# Reshaping a nanobody against a Veillonella helix-turn-helix domain

The target was a helix-turn-helix domain from Veillonella, and the site was a mostly helical surface with adjoining loops.

Target sequence: MELIQQEYARPKFFMIKYNVSRTTLWRLLQNMKTRPKFKNSFRRTSPGVELINIADFDRFMVIRTAELERV

Starting nanobody: QVQLQESGGGLVQPGGSLRLSCAASGSISRFLASGWYRQAPGKQREQVATIFRLGSTEYADSVKGRFTISRDNAKNTVYLQMNSLKPEDTAVYYCNAVELRSDGRLESSWGQGTQVTVSS

The predicted pose of the binder on its target:
């Protein structure tokens, strides 16, 4: 069994952490995937299983929040 | 909401240095991220530097190698060391902090801004 680093998680982890629906998370992940700095934040460990770098998702959410809060 | 107080701005000649400080009213170890943004007249606000809770940093391309973000958790203060300043760095610099609330919402706090002017 290959040890998965603690810094990656399945989508459900982020749904709970950020209290968002599966649909909202999917929309957030699609947005995140359009950004060059997050191209390598996704990891498939097996067919049908995609993990997301926890620190990178947190960074994405911070950046997106700043974009939404134009001064 | 946490209160943020910037200091350290001013007038400096090109090539000079300034150190900005951002004192927080609460523990900065809880911030998901904290950092600095800047806004020049007639321009949109842009990211300058961000330090994340686990210690990683990000910089705008225009400041890489010249600016360094750091923090002191014991003093609840975030710093921006600005070296090799250029006239293009002239702007109001804002401290920002982002907390993840227990209900999953992100809460963003901003300081009042401090003016940095780089002119000969």
């Amino acid at each position: 069994m290959e040890l998965i680093q603690q810094e990656y998680a399945r989508p459900k982890f982020f749904m709970i952490k950020y209290n968002v629906s599966r649909t909202t998370l999917w929309r957030l992940l699609q947005n995140m995937k359009t950004r060059p700095k997050f191209k390598n934040s996704f990891r498939r460990t097996s067919p049908g299983v995609e993990l997301i770098n926890i620190a990178d998702f947190d960074r994405f959410m911070v950046i997106r929040t700043a974009e939404l809060e134009r001064v | 909401q946490v209160q943020l107080q910037e200091s350290g701005g001013g007038l400096v000649q090109p090539g000079g240095s300034l150190r900005l400080s951002c004192a927080a009213s609460g523990s900065i170890s809880r911030f998901l991220a904290s950092g600095w943004y800047r806004q020049a007249p007639g321009k949109q606000r842009e990211q300058v530097a961000t330090i994340f809770r686990l210690g990683s940093t990000e910089y705008a391309d225009s400041v890489k190698g010249r600016f360094t973000i750091s923090r002191d958790n014991a003093k609840n203060t975030v710093y921006l060391q600005m070296n090799s300043l250029k006239p293009e760095d002239t702007a109001v610099y804002y401290c920002n902090a982002v907390e993840l609330r227990s209900d999953g919402r992100l809460e963003s706090s901003w300081g009042q801004g401090t003016q940095v002017t780089v002119s000969s």

Every structure and binding outcome here was computed, not measured. Numbering runs sequentially along each chain, without an antibody scheme.

In the starting model, the binder's L32, A33, F52 and V98 gathered around target V62. CDR3 also reached target K17, Y18 and N19, while polar contacts engaged target K37, R59 and E69.

## Round 1: F to Y at position 52, E to D at position 58

In CDR2, F52 rested against target R59 and V62, and E58 formed a salt bridge with target K37. With both substitutions, the predicted grip on the target was tighter, and this became the best design so far.

The new residues kept the same partners, so the contacts did not explain the gain or single out either change.

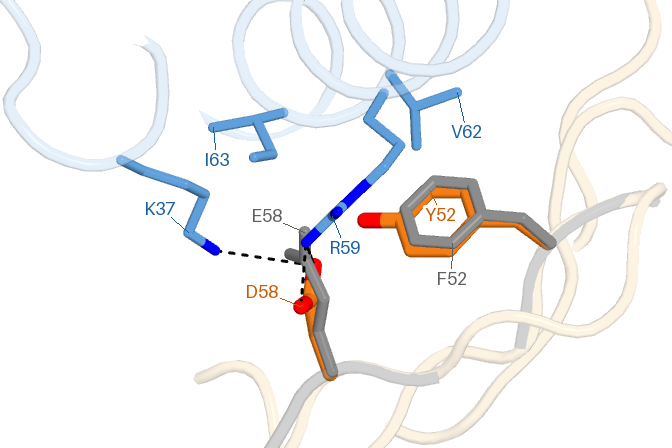
F to Y at position 52 and E to D at position 58, with old side chains gray, new ones orange, and target K37, R59, V62 and I63 blue. The close-ups each come from a single predicted structure, whose polar contacts are dashed; some don't hold up in repeat predictions, and the text doesn't count them.

## Round 2: Y to F at position 52, L to G at position 100

Binder Y52 lay against target R59 and V62, while L100 in CDR3 covered target K17 and Y18. In predicted binding, the best design so far held a large advantage over this variant.

F52 kept those partners, but G100 made no lasting contact. The binder shifted, and its L32 left target D58 and V62. Losing the leucine probably removed an anchor, although the two substitutions were not separated.

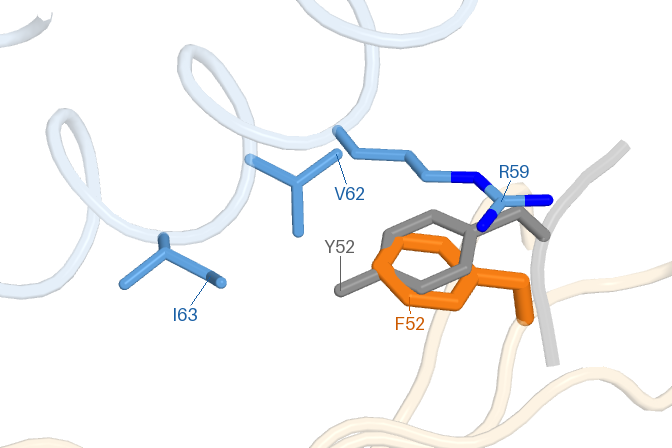
Y to F at position 52, beside target R59, V62 and I63.

## Round 3: G to M at position 104

G104 in CDR3 only grazed target K17, Y18 and N19. The outcome of placing methionine there was a large loss of predicted binding.

M104 settled against target Y18 and N19, but the backbone hydrogen bond from binder D103 to target N19 disappeared. Glycine permits backbone shapes that other residues resist, and the loop may have needed that freedom more than extra packing.

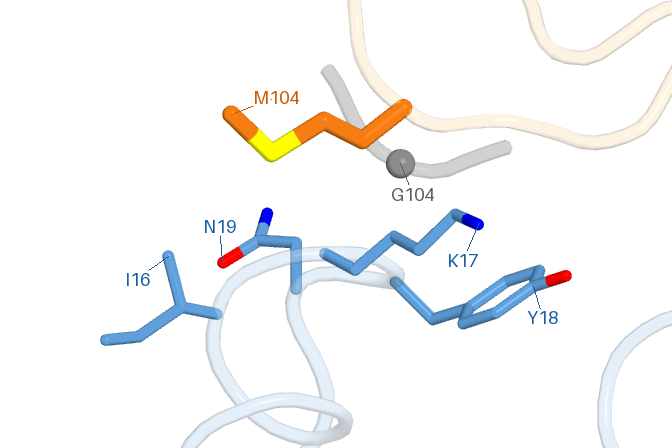
G to M at position 104, with target I16, K17, Y18 and N19.

## Round 4: L to F at position 100, D to L at position 103

Binder L100 contacted target K17 and Y18, and D103 made its backbone hydrogen bond to target N19. The pair of substitutions was predicted to reduce affinity and was dropped.

Both sets of contacts survived, leaving the cause unclear. A rigid ring may have fitted less well than leucine, or a hydrophobic residue may have been unwelcome at position 103.

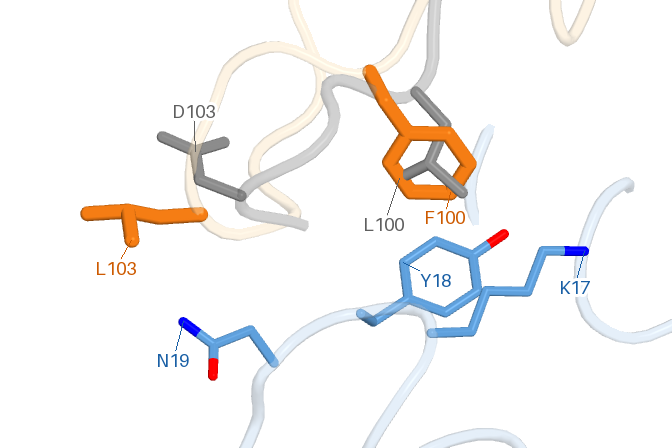
L to F at position 100 and D to L at position 103, near target K17, Y18 and N19.

## Round 5: D to T at position 103

Here D103, the binder's link to target N19, changed alone. With threonine, the binder was expected to bind about as well as before, and aspartate stayed.

T103 made the same hydrogen bond. Because that bond used the backbone, the side chain probably mattered little to it.

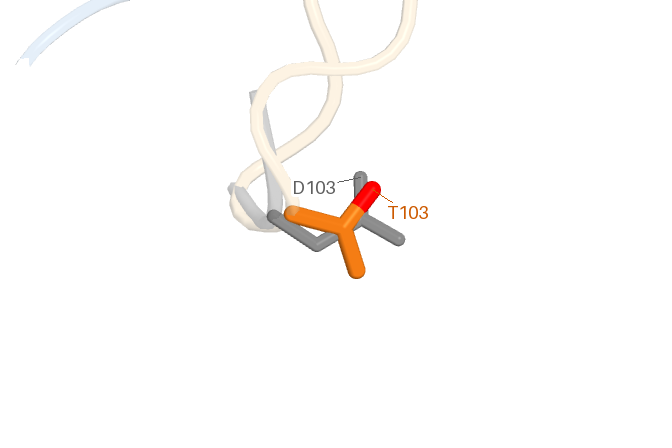
D to T at position 103, with no target residue close enough to be drawn.

## Round 6: A to L at position 33, L to A at position 106

A33 in CDR1 sat against target V62, and L106 in CDR3 spanned target Y18 and M61. The variant's modelled grip was far looser.

It could not be placed reliably on the target. Leucine may have crowded position 33, alanine may have left a hydrophobic gap at 106, or both.

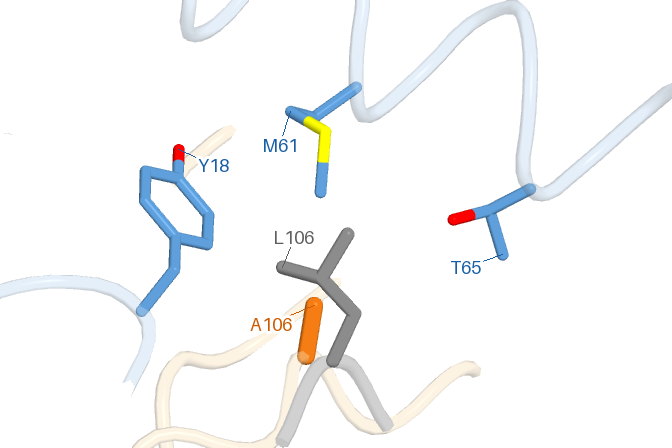
L to A at position 106, with the variant laid onto the earlier pose beside target Y18, M61 and T65.

## Round 7: S to D at position 108

S108 in CDR3 formed a hydrogen bond with target E69. Between the aspartate variant and the best design so far, predicted binding favored the latter by a wide margin.

No dependable binding arrangement emerged. Trading a hydroxyl for a carboxylate beside a glutamate probably replaced the hydrogen bond with charge repulsion.

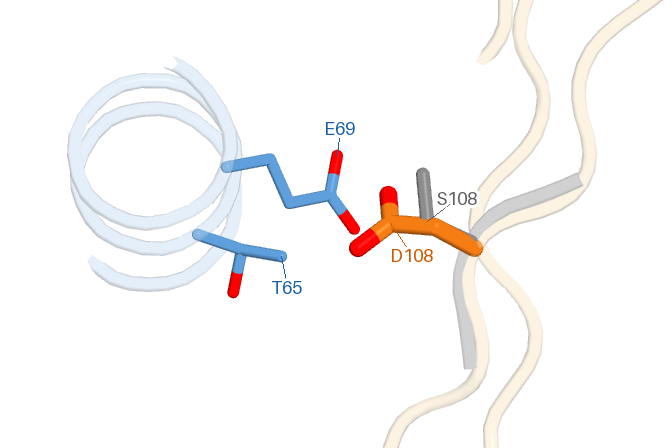
S to D at position 108, with the variant laid onto the earlier pose near target T65 and E69.

## Round 8: L to G at position 32, Y to G at position 52

Binder L32 leaned on target D58 and V62, and Y52 on target R59 and V62. The double substitution was computed to be strongly affinity-reducing.

The binder adopted a different pose, with G32 just brushing target M61 and G52 skimming target D58 and V62. Removing both side chains likely stripped away much of the surface that seated it on this helix.

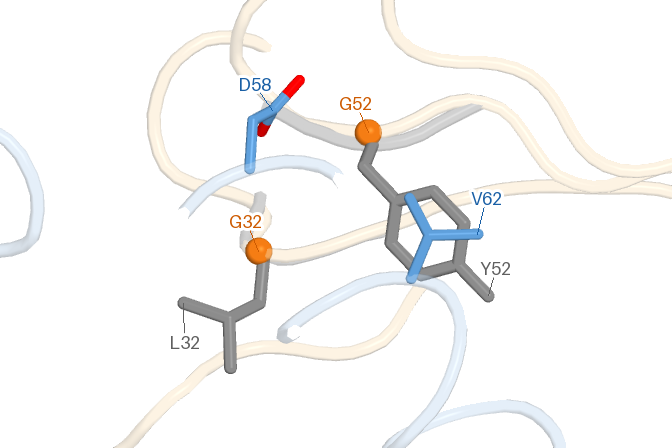
Y to G at position 52 and L to G at position 32, with the old binder laid onto the new pose by target D58 and V62.

## Round 9: L to I at position 100, G to P at position 104

Binder L100 lay on target K17 and Y18, while G104 lightly touched those two and N19. With these substitutions, the binder ended up binding far worse in the prediction.

I100 kept its partners and L32 gained target Y18, but P104 had no stable contact and D103 lost its bond to target N19. The echo of round 3 suggested that replacing glycine distorted the loop, though isoleucine may have contributed.

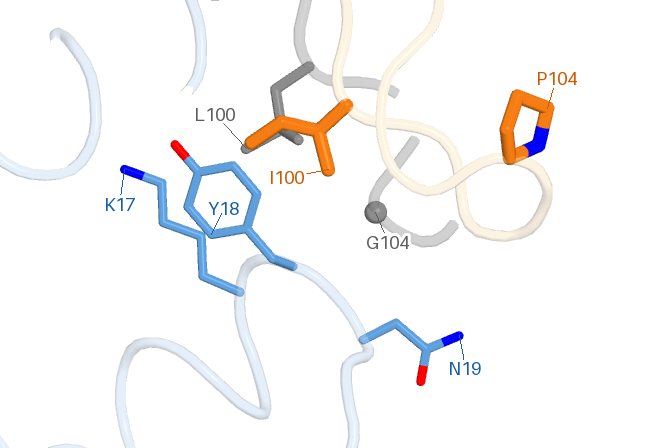
L to I at position 100 and G to P at position 104, with target K17, Y18 and N19.

## Round 10: Y to M at position 52, S to P at position 102

Binder Y52 contacted target R59 and V62, whereas S102 in CDR3 had no consistent partner. The outcome was a gain in predicted binding, and both substitutions were carried forward.

M52 lay against target D58 and R59, while P102 still lacked a partner. The framework also engaged: R45 hydrogen-bonded to the backbone of target A66, and Q47 bonded to target K37 and touched target I63. Flexible methionine may have let the binder settle better, or proline may have steadied CDR3; neither was tested alone.

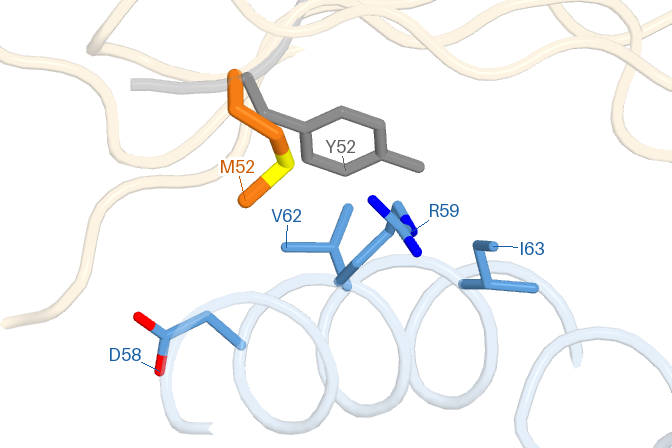
Y to M at position 52, among target D58, R59, V62 and I63.

## Round 11: D to T at position 103

In the updated binder, D103 still made its backbone hydrogen bond to target N19. With threonine, the predicted grip was no tighter or looser to speak of, and the substitution was not kept.

The bond persisted, again suggesting tolerance at this side chain. A new contact between framework W110 and target V71 brought no evident benefit.

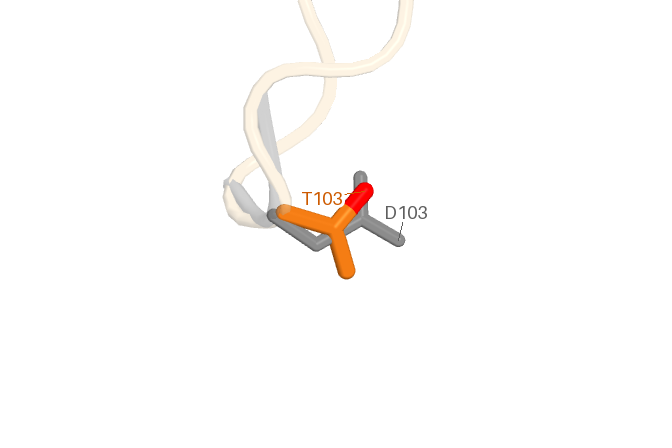
D to T at position 103, with no target residue near enough to appear.

## Round 12: L to K at position 32, D to T at position 103

Binder L32 rested on target D58 and V62, and D103 held target N19 through the backbone. Against this variant, the advantage in predicted binding went to the best design so far.

T103 kept its bond and had been neutral alone, which implicated the lysine. K32 formed a salt bridge with target D58, but lost target V62 and approached the positive charge of target K17. Those costs probably outweighed the ion pair.

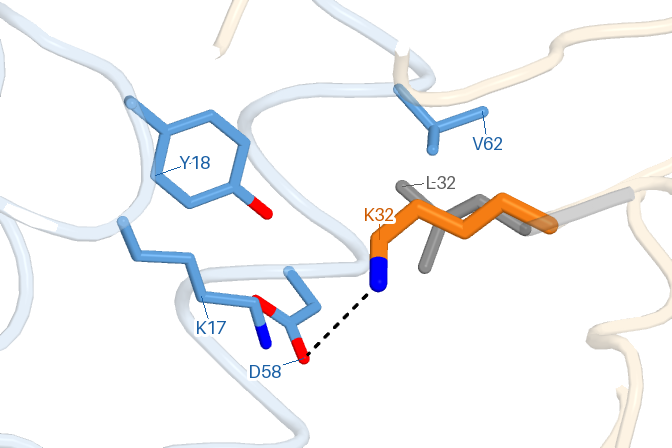
L to K at position 32, with target K17, Y18, D58 and V62.

## Round 13: S to Q at position 56, L to Q at position 100

S56 in CDR2 had no regular contact at this stage, while L100 covered target K17 and Y18. The two glutamines brought a loss of predicted binding.

Q56 scarcely reached target A55 and R59, and Q100 hydrogen-bonded to the backbone of target K17. Binder M52 gained target V62, while L32 lost target D58. The polar bond was plausibly a poor exchange for leucine's packing, though position 56 could have shared the cost.

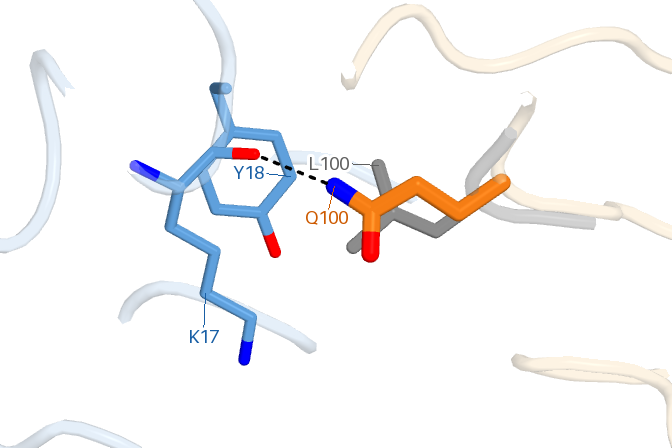
L to Q at position 100, beside target K17 and Y18.

## Round 14: A to G at position 33

Binder A33 sat directly against target V62. Removing its methyl group was predicted to enhance affinity, and the variant became the best design so far.

G33 hardly touched that valine, but binder M52 now reached it, and V98 gained target T65. The extra room may have let the helix nestle against these larger side chains, consistent with the crowding suspected in round 6.

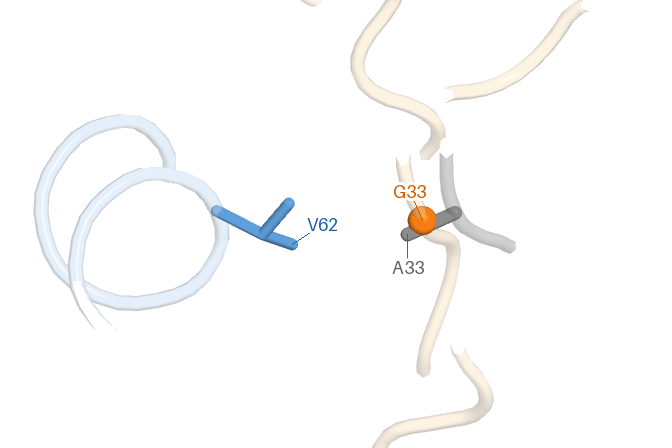
A to G at position 33, next to target V62.

## Round 15: D to T at position 58, G to D at position 104

The binder's D58 lay against target K37 and R59, forming a salt bridge with the lysine, and G104 skimmed target K17, Y18 and N19. This variant was expected to bind far worse.

Its position on the target was too uncertain to read contacts. Threonine could not preserve the salt bridge, and glycine had already proved hard to replace, so either substitution could have been responsible.

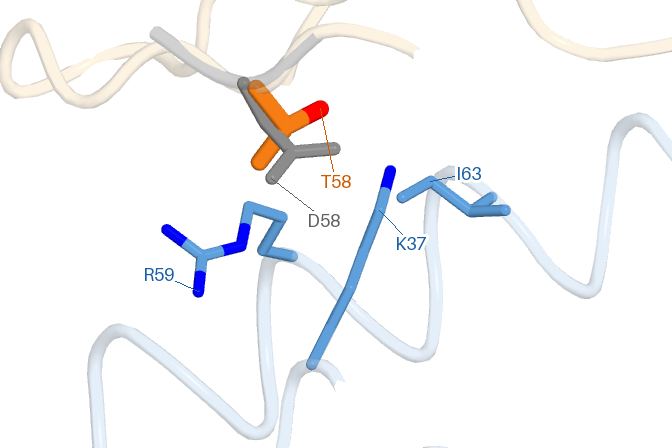
D to T at position 58, with the variant laid onto the earlier pose near target K37, R59 and I63.

## Round 16: V to I at position 98, S to R at position 108

In CDR3, V98 contacted target V62 and T65, and S108 hydrogen-bonded to target E69. The variant's predicted grip was far looser than before.

No trustworthy pose was found. Arginine could in principle have paired with the glutamate, but one or both larger side chains may have lacked room against the helix.

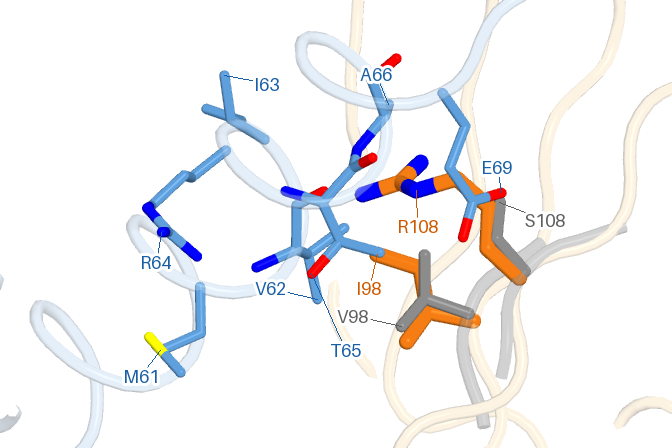
V to I at position 98 and S to R at position 108, with the variant laid onto the earlier pose along target M61 to A66 and E69.

## The final design

The best design overall came from round 14 and was predicted to bind far better than the start. It carried A to G at position 33, F to M at position 52 (by way of Y), E to D at position 58 and S to P at position 102.

Final sequence: QVQLQESGGGLVQPGGSLRLSCAASGSISRFLGSGWYRQAPGKQREQVATIMRLGSTDYADSVKGRFTISRDNAKNTVYLQMNSLKPEDTAVYYCNAVELRPDGRLESSWGQGTQVTVSS

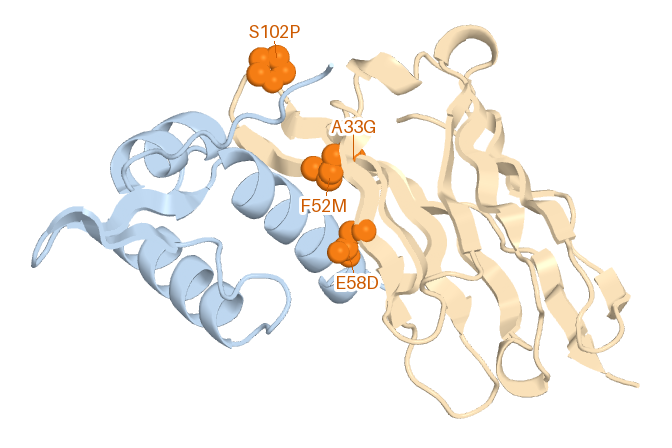
The final complex, with the target pale blue, the binder pale orange and side chains that differ from the start as orange spheres.

## What this target wanted from a binder

The predictions favored nonpolar binder side chains over two neighboring patches: L32, M52 and V98 around target V62, and L100 and L106 around target Y18. Glycine was preferred to alanine at binder position 33, apparently to leave room. Framework Y37, R45, Y94 and W110 extended the final interface over target A66 and V71.

Around that core, they favored an acidic residue at binder position 58 for target K37, a small hydrogen-bonding serine at 108 for target E69, and glycine at 104, which seemed to support the backbone bond to target N19. Binder position 103 accepted aspartate or threonine.

The changes to avoid, by these predictions, were replacing binder G104, putting a charge at 32 or 108, and shrinking the contacting leucines or making them polar. Added bulk at 33, 98 or 100 was also suspect, though much of this evidence came from paired substitutions. A new salt bridge or hydrogen bond did not improve predicted binding when it came at the expense of a leucine's packing.